Side-chain swaps in a minibinder against a MazG-like protein

The target is an NTP pyrophosphohydrolase MazG-like domain-containing protein from the Parcubacteria group, and its sequence, possibly a single domain, is: MNLLEIQQFVKKIAEKFPEKEDAFDMLARLTEECGEVASEIRKIEKKGSKVYFNLSTSKEKLADELVDVLNVIASIANLYGLNLNTESNRRNAHIKKVLKIED

The starting design is an 84-residue minibinder: MYSELNSPRYKGYRRLFKRLAKLIRKYDGSLSKEEAEELVGKAFAKRAEKKGYDDEFEYSFIALTFAILSRNPKKLLKYLRRYA

This is the structural model for those sequences.
Amino acid sequence: MNLLEIQQFVKKIAEKFPEKEDAFDMLARLTEECGEVASEIRKIEKKGSKVYFNLSTSKEKLADELVDVLNVIASIANLYGLNLNTESNRRNAHIKKVLKIED
Amino acid sequence: MYSELNSPRYKGYRRLFKRLAKLIRKYDGSLSKEEAEELVGKAFAKRAEKKGYDDEFEYSFIALTFAILSRNPKKLLKYLRRYA
Repeated sequence: MNLLEIQQFVKKIAEKFPEKEDAFDMLARLTEECGEVASEIRKIEKKGSKVYFNLSTSKEKLADELVDVLNVIASIANLYGLNLNTESNRRNAHIKKVLKIED
Repeated sequence: MYSELNSPRYKGYRRLFKRLAKLIRKYDGSLSKEEAEELVGKAFAKRAEKKGYDDEFEYSFIALTFAILSRNPKKLLKYLRRYA
């Protein structure tokens, strides 16, 4: 699934709900999902009370939380009419030039 | 009476809980100071428990989420009642 398909998918999800999120609702969700990513990383890296978790199980959970973050990013892009594929190509071409990264 | 406001686990967030309680009370004047503070603290604790969060680093994500929602006290109150 590419960036455009992800943006189309989260738009379909939003259509199932009568209440529309504003930008700050989406930002709150993003913050929440980032917290879950941080928790799964700490399980994998064995930090704090999480030292006893199975790494393989934590990787699957981490993947789920990363996808949840990606879906929120796609929702924000939809709210502002941004195409992430186009914007990523433009932004990364600039970074590639600045950092002198070769193809 | 036990209150999450006084829990040593959330000591670093007591000022935040009180500030958020004031905001939701401005929206819903039927809430007492004690009721609003308890609602904020209980929702915070329930979110931390559900997510398996156990230190100030992880709690900071809940705190930021509440702070972002507090821009609209009606939405914050709805969120708190859902999770408290």

The site lies mainly along a helical stretch of the target. At one end, F24, L27, A28 and T31 offer a largely nonpolar surface beside the acidic D22 and D25. In the middle, the small C34, G35 and A38 are flanked by E32 and E36. The other end is polar and positive, with S39, R42 and the loop residue K50.

The binder lays helix 3 along this stretch, using F57, E58, F61, L64, T65, I68, L69 and R71. The loop before that helix meets the positive end, while helices 2 and 4 reach the target's acidic residues. Every structure and binding effect described here is predicted by computation, and none is measured. Each mutant is compared with the reference, the best design up to that point, which at first is the starting design.

The first mutant, F61N in binder helix 3, is computed to be strongly unfavorable. In the reference, the phenylalanine ring rests against target C34, G35 and A38, and with asparagine the binder cannot be placed reliably. Glycine has no side chain, so it leaves a shallow hollow on a helix that a flat ring can cover. A short polar amide is probably a poor substitute.

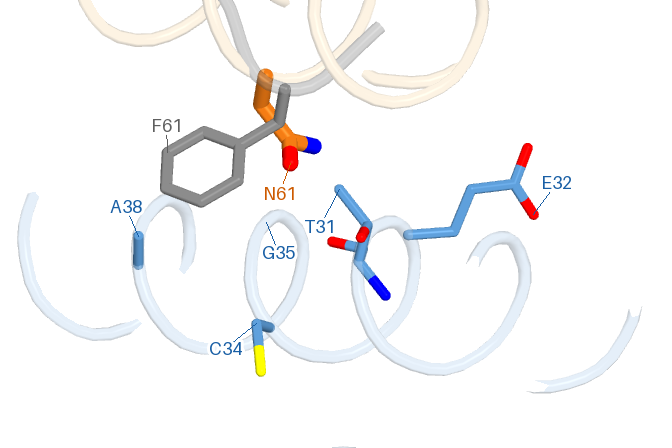
Binder swap F61N, with the old side chain in gray, the new one in orange and target T31, E32, C34, G35 and A38 in blue. Each close-up shows one of several predicted models, with close polar atoms joined by dashes; only those that persist from model to model count as bonds in the text.

With F61L, affinity is again expected to fall sharply. Leucine keeps the position hydrophobic, yet no dependable complex emerges. This suggests that the patch around target G35 needs more than a greasy partner, perhaps the breadth and flatness of an aromatic ring.

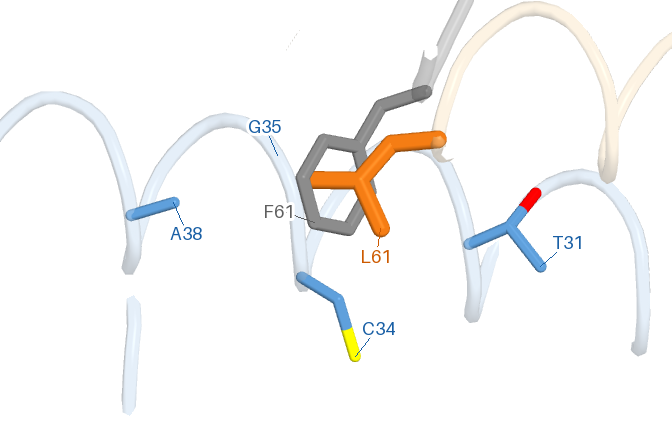
Binder swap F61L beside target T31, C34, G35 and A38.

The swap F61A is also computed to be highly unfavorable. A lone methyl group replaces the ring that spans target C34, G35 and A38, and the binding mode becomes uncertain. All three replacements are smaller than phenylalanine and nonaromatic, so lost coverage is a plausible shared cause. F61 stays.

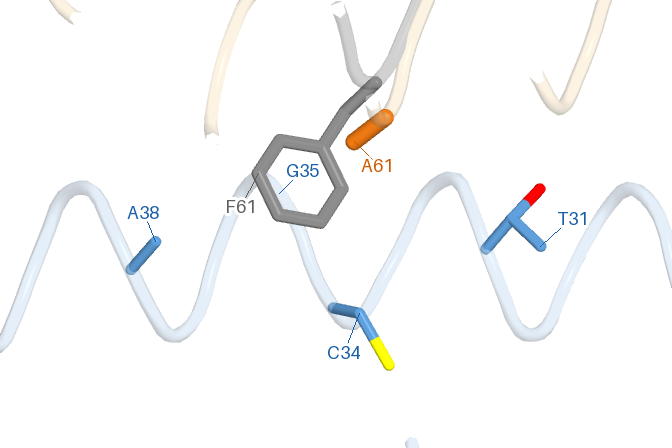
Binder swap F61A with target T31, C34, G35 and A38.

Combining F57S in helix 3 with Y79R in helix 4 is expected to reduce affinity. Binder F57 leans on target R42, whereas serine only grazes R42 and A38. Binder Y79 both packs against and hydrogen-bonds to target E32, and arginine makes a salt bridge there instead. Other contacts shift too: binder R47 and D54 gain salt bridges, binder K75 and K78 lose their links to target D22 and E19, and binder F61 slips off target A38. Lost packing may outweigh the new charge pairs, though neither swap can be blamed alone, and neither is kept.

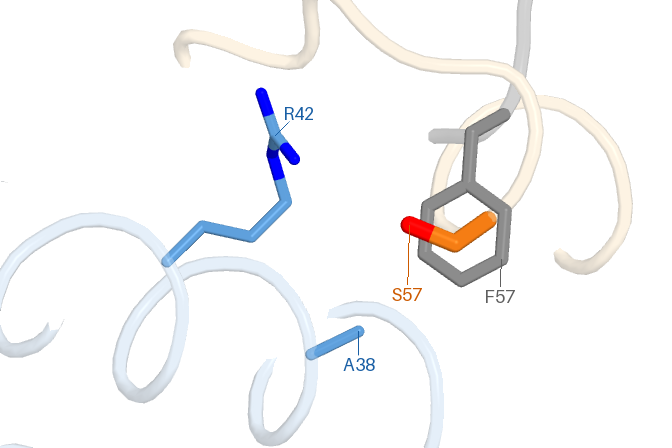
Binder swap F57S near target A38 and R42.

The mutant carrying F57L and R71Y, at opposite ends of helix 3, is computed to be favorable. Binder L57 keeps the contact with target R42 and also reaches A38. Binder Y71 sits against target F24, as the arginine does, but offers one aromatic ring to another. Nearby, binder D54 gains a salt bridge to target R42, while binder D55 and E58 settle against target R42 and S39, respectively. A closer fit at either end could explain the gain, so the credit cannot be divided. Both swaps enter the new reference.

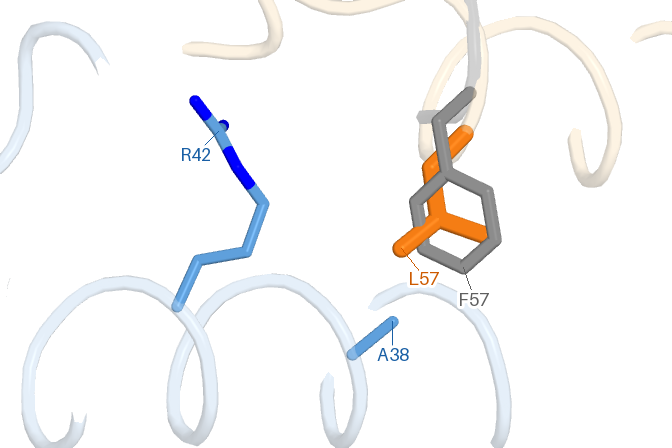
Binder swap F57L near target A38 and R42.

A large reduction in affinity is expected from I68L together with Y71R. In the reference, binder I68 nestles among target F24, L27, A28 and T31, with binder Y71 also on F24. The mutant has no well-defined placement. Since Y71R merely restores the starting residue, suspicion falls on leucine, which branches farther from the backbone than isoleucine and may fit differently. That swap is not tested alone, however. The reference stands.

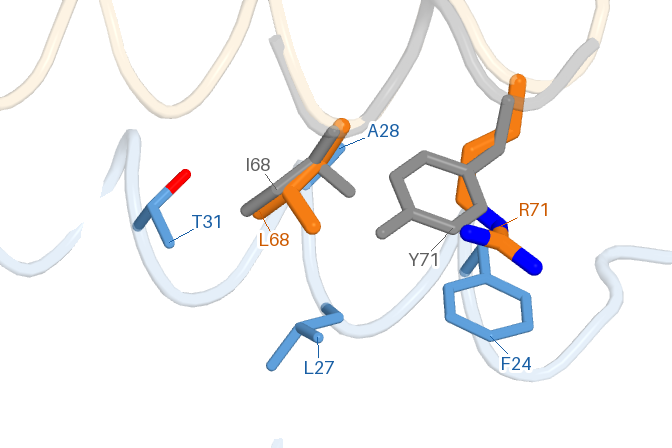
Binder swaps I68L and Y71R with target F24, L27, A28 and T31.

In binder helix 2, R47Y is expected to enhance affinity. The arginine forms a salt bridge with target E32, while the tyrosine hydrogen-bonds to that glutamate and lies against it. Binder Y79 gives up its own packing on E32. An exposed salt bridge competes with water, so a ring that covers the glutamate while still offering a polar partner may be worth more. This single swap is carried forward, giving a reference with Y47, L57 and Y71.

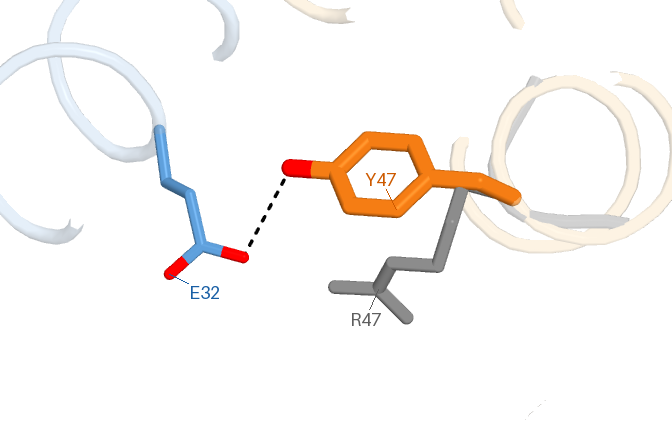
Binder swap R47Y next to target E32.

The loop swap K11R is computed to be roughly neutral. Neither lysine nor arginine makes lasting contact with the target from this position, and the positive charge is conserved, so the interface has little reason to respond. The reference keeps K11.

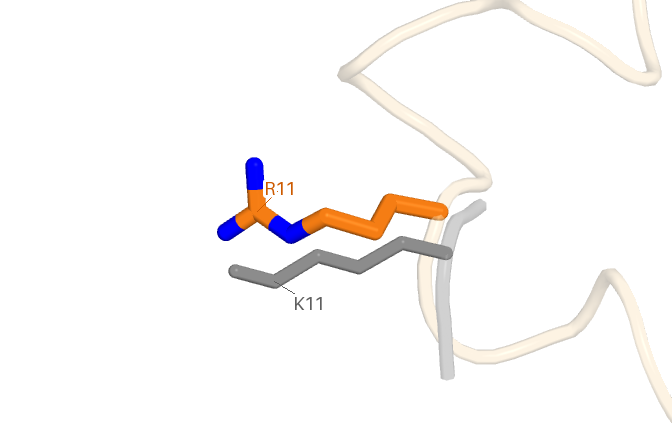
Binder swap K11R, with no target residue close enough to draw.

For D55E, in the loop leading into helix 3, the computed effect is strongly unfavorable. Binder D55 lies against target R42 and forms a salt bridge with it, but the glutamate version yields no trustworthy complex. The charge is the same and the side chain is just one methylene longer. The loop therefore seems to need its carboxylate at a particular distance from the backbone, and D55 is retained.

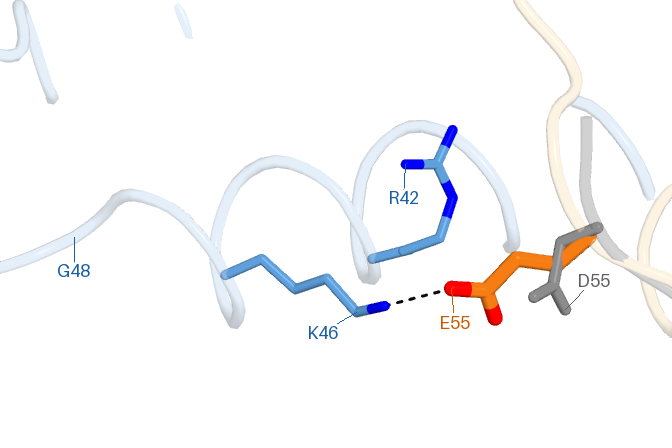
Binder swap D55E with target R42, K46 and G48.

E58Q, in helix 3, is expected to reduce affinity greatly. Binder E58 ties together the polar end of the site, with a hydrogen bond to target S39 and salt bridges to target R42 and K50. With glutamine, the binder's position is unresolved. Glutamine has nearly the same shape and can still form hydrogen bonds, so the missing negative charge is the likely cause. The swap is dropped.

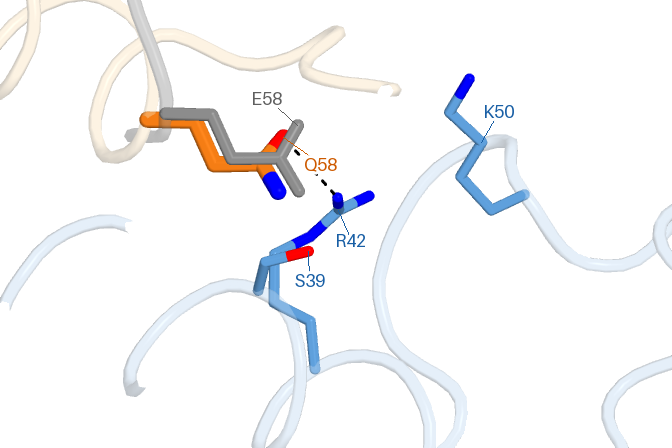
Binder swap E58Q among target S39, R42 and K50.

The pair E4Y and Y83H leaves expected affinity about where it is. These positions lie near the two ends of the binder chain, and neither holds on to the target before or after. Binder Y47 loses its contacts with target E32 while binder Y79 regains packing there, a shift that the swapped residues do not directly explain. The reference is unchanged.

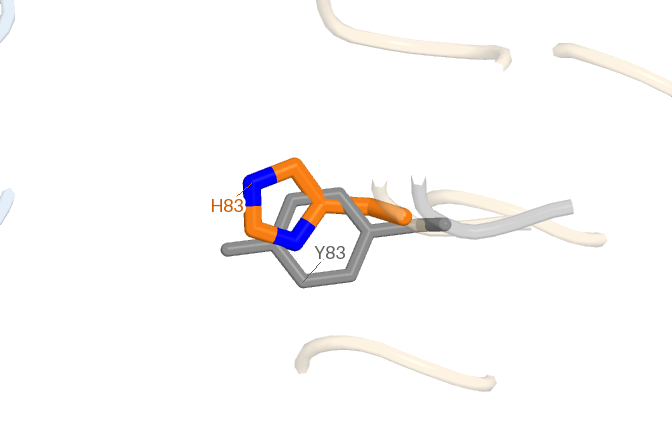
Binder swap Y83H, with no target residue near enough to be shown.

Y71A is computed to be unfavorable. Alanine still touches target F24, but has far less surface to offer than a tyrosine ring. At the other end of helix 3, binder L57 loses its packing against target A38 and R42. A large side chain at position 71 may thus help seat the whole helix, and the tyrosine remains.

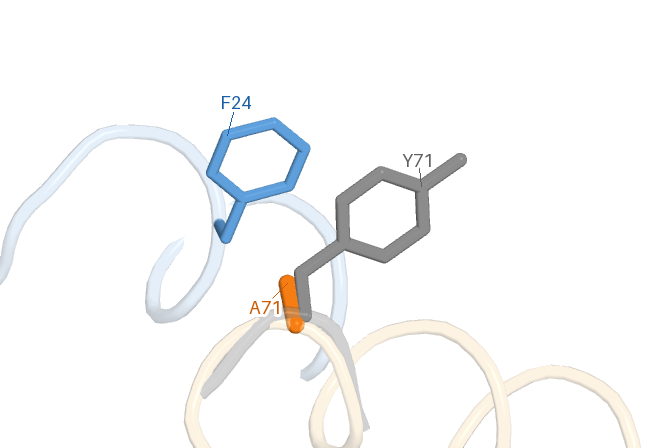
Binder swap Y71A beside target F24.

Together, E58D and L64K are expected to cause a steep reduction in affinity. No convincing bound arrangement is found. Aspartate keeps the charge of binder E58 but may fall short of target S39, R42 and K50, while lysine puts a charge where binder L64 packs against target T31. Either could be responsible, and both are discarded.

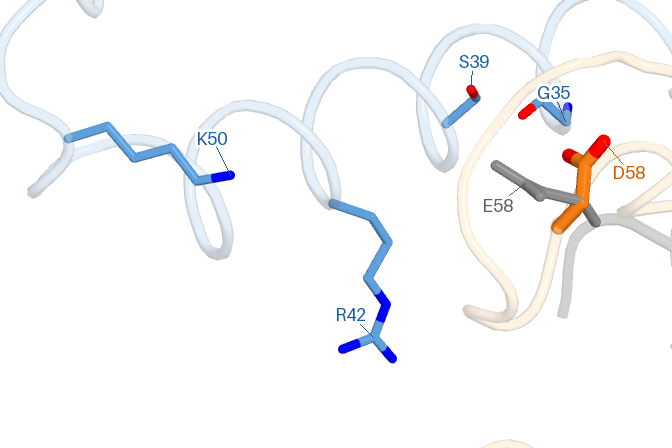
Binder swap E58D with target G35, S39, R42 and K50.

The helix 3 mutant with L64I and L69M is computed to make little difference. Binder I64 meets target T31 just as the leucine does, and binder M69 only brushes target A28, where L69 makes fuller contact. These positions appear to accept some variation in shape when the side chains stay hydrophobic. With no clear gain, the reference keeps both leucines.

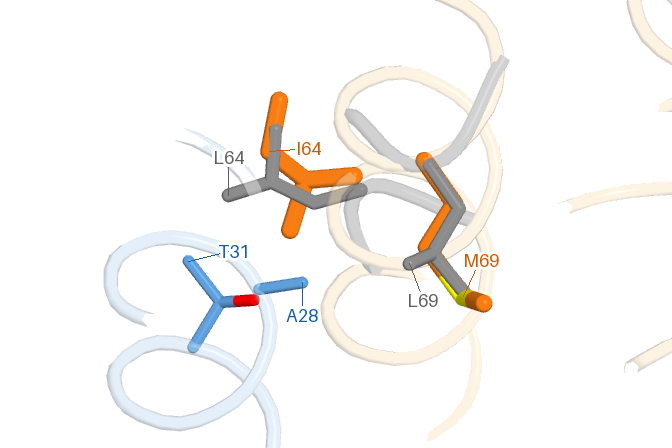
Binder swaps L64I and L69M with target A28 and T31.

Pairing Y13F with F61A is computed to be very unfavorable. Binder Y13 sits in a loop with no persistent target contact, while binder F61 covers target C34, G35 and A38. The mutant cannot be positioned with any certainty. F61A alone has the same effect in the starting design, so it probably accounts for this result, and the swaps adopted since do not rescue the pair. Neither change is kept.

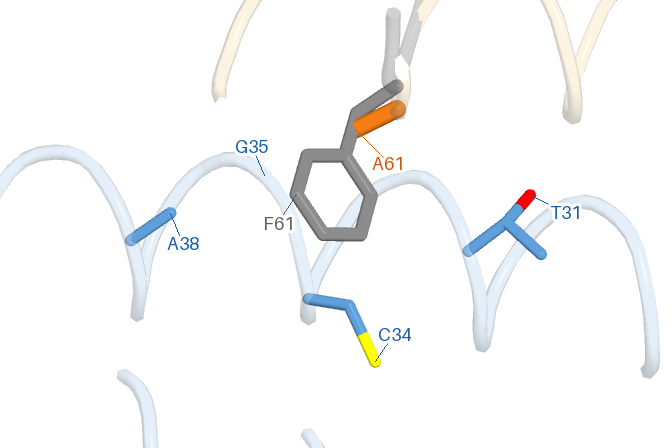
Binder swap F61A facing target T31, C34, G35 and A38.

K51H, in helix 2, is expected to reduce affinity substantially. Binder K51 runs alongside target E36 and forms a salt bridge with it. Histidine preserves the packing but makes a hydrogen bond in place of the bridge. It is shorter and mostly uncharged at neutral pH, so the lost charge pair is a reasonable explanation, although the contact change looks modest for so large an effect. K51 stays.

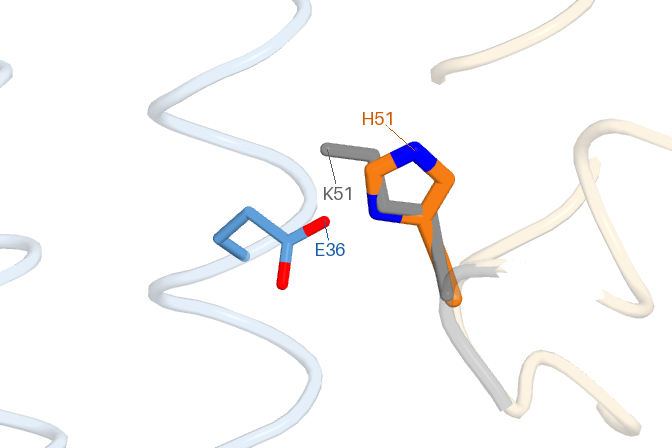
Binder swap K51H next to target E36.

The computed effect of D55E with I68F is heavily unfavorable. The reference contacts, from binder D55 to target R42 and from binder I68 to the patch around target L27, give way to an uncertain binding mode. Phenylalanine might crowd that patch, but D55E is already damaging alone, so this rejected mutant says little about position 68.

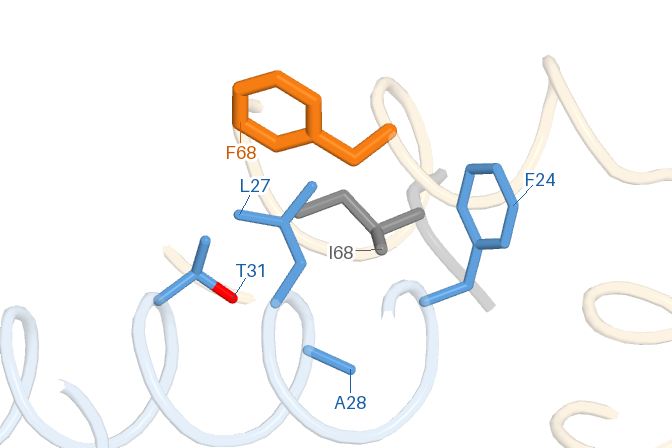
Binder swap I68F with target F24, L27, A28 and T31.

With Y79F in helix 4, expected affinity is essentially unchanged. Removing the hydroxyl costs the hydrogen bond to target E32, and the ring packs against that residue instead. The hydrogen bond appears dispensable, or else the packing makes up for it. The reference retains Y79.

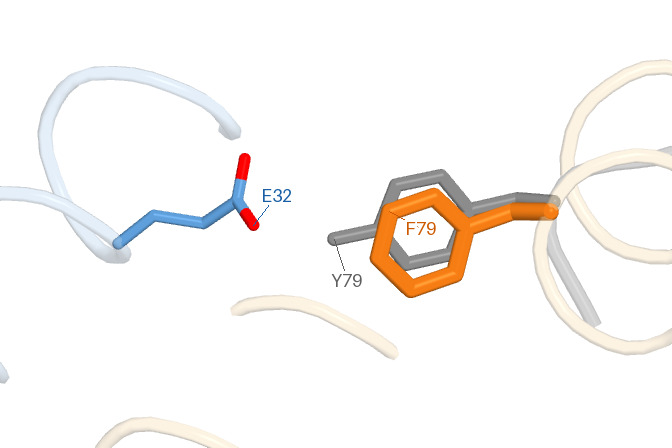
Binder swap Y79F beside target E32.

D55E combined with Y79W is expected to reduce affinity severely. In the reference, binder D55 pairs with target R42 and binder Y79 with target E32, but the mutant gives no reliable structure in which to follow those contacts. D55E is again a sufficient explanation, leaving the effect of tryptophan unknown. Neither swap is adopted.

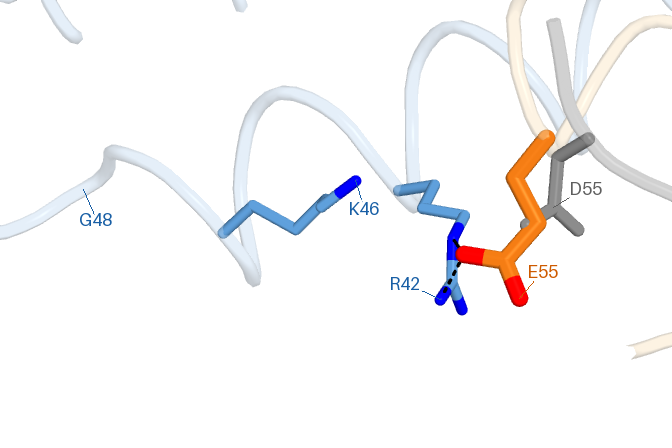
Binder swap D55E near target R42, K46 and G48.

The best design overall carries R47Y, F57L and R71Y. It is computed to be far more favorable than the start, and its interface is predicted with confidence. Its sequence is: MYSELNSPRYKGYRRLFKRLAKLIRKYDGSLSKEEAEELVGKAFAKYAEKKGYDDELEYSFIALTFAILSYNPKKLLKYLRRYA

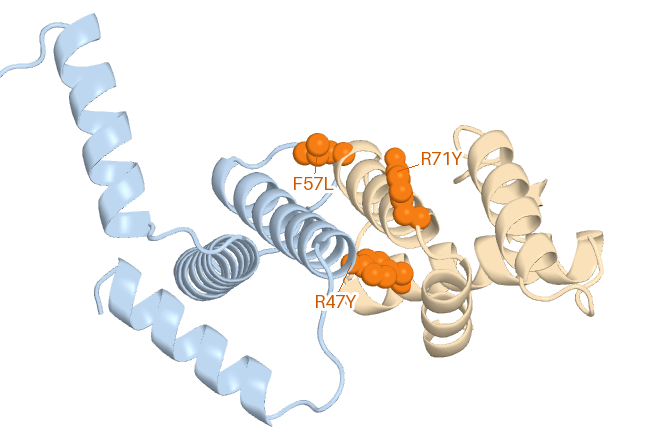
The whole final complex, with the target in pale blue, the binder in pale orange and the side chains changed by R47Y, F57L and R71Y as orange spheres.

Against this target, the predictions favor a binder helix with a closely fitted nonpolar face. At its center, binder position 61 calls for phenylalanine over target C34, G35 and A38, and asparagine, leucine and alanine are all to be avoided. Isoleucine is the safest choice at binder position 68, against target F24, L27, A28 and T31, although its alternatives appear only alongside other swaps. Binder L57 and Y71 are favored as a pair at the ends of the helix, and trimming Y71 to alanine is predicted to cost affinity. Binder positions 64 and 69 tolerate the similar hydrophobic residues tried, while a charge at 64 remains suspect.

Around that face, the predictions favor precisely placed charges: binder D55 against target R42, binder E58 among target S39, R42 and K50, and binder K51 against target E36. Even mild-looking swaps that lengthen the first, neutralize the second or put histidine in place of the third are best avoided. Target E32 differs, in that it is better served by tyrosine than by arginine at binder position 47, with either tyrosine or phenylalanine at binder position 79. Swaps made only at positions away from the interface bring no predicted gain.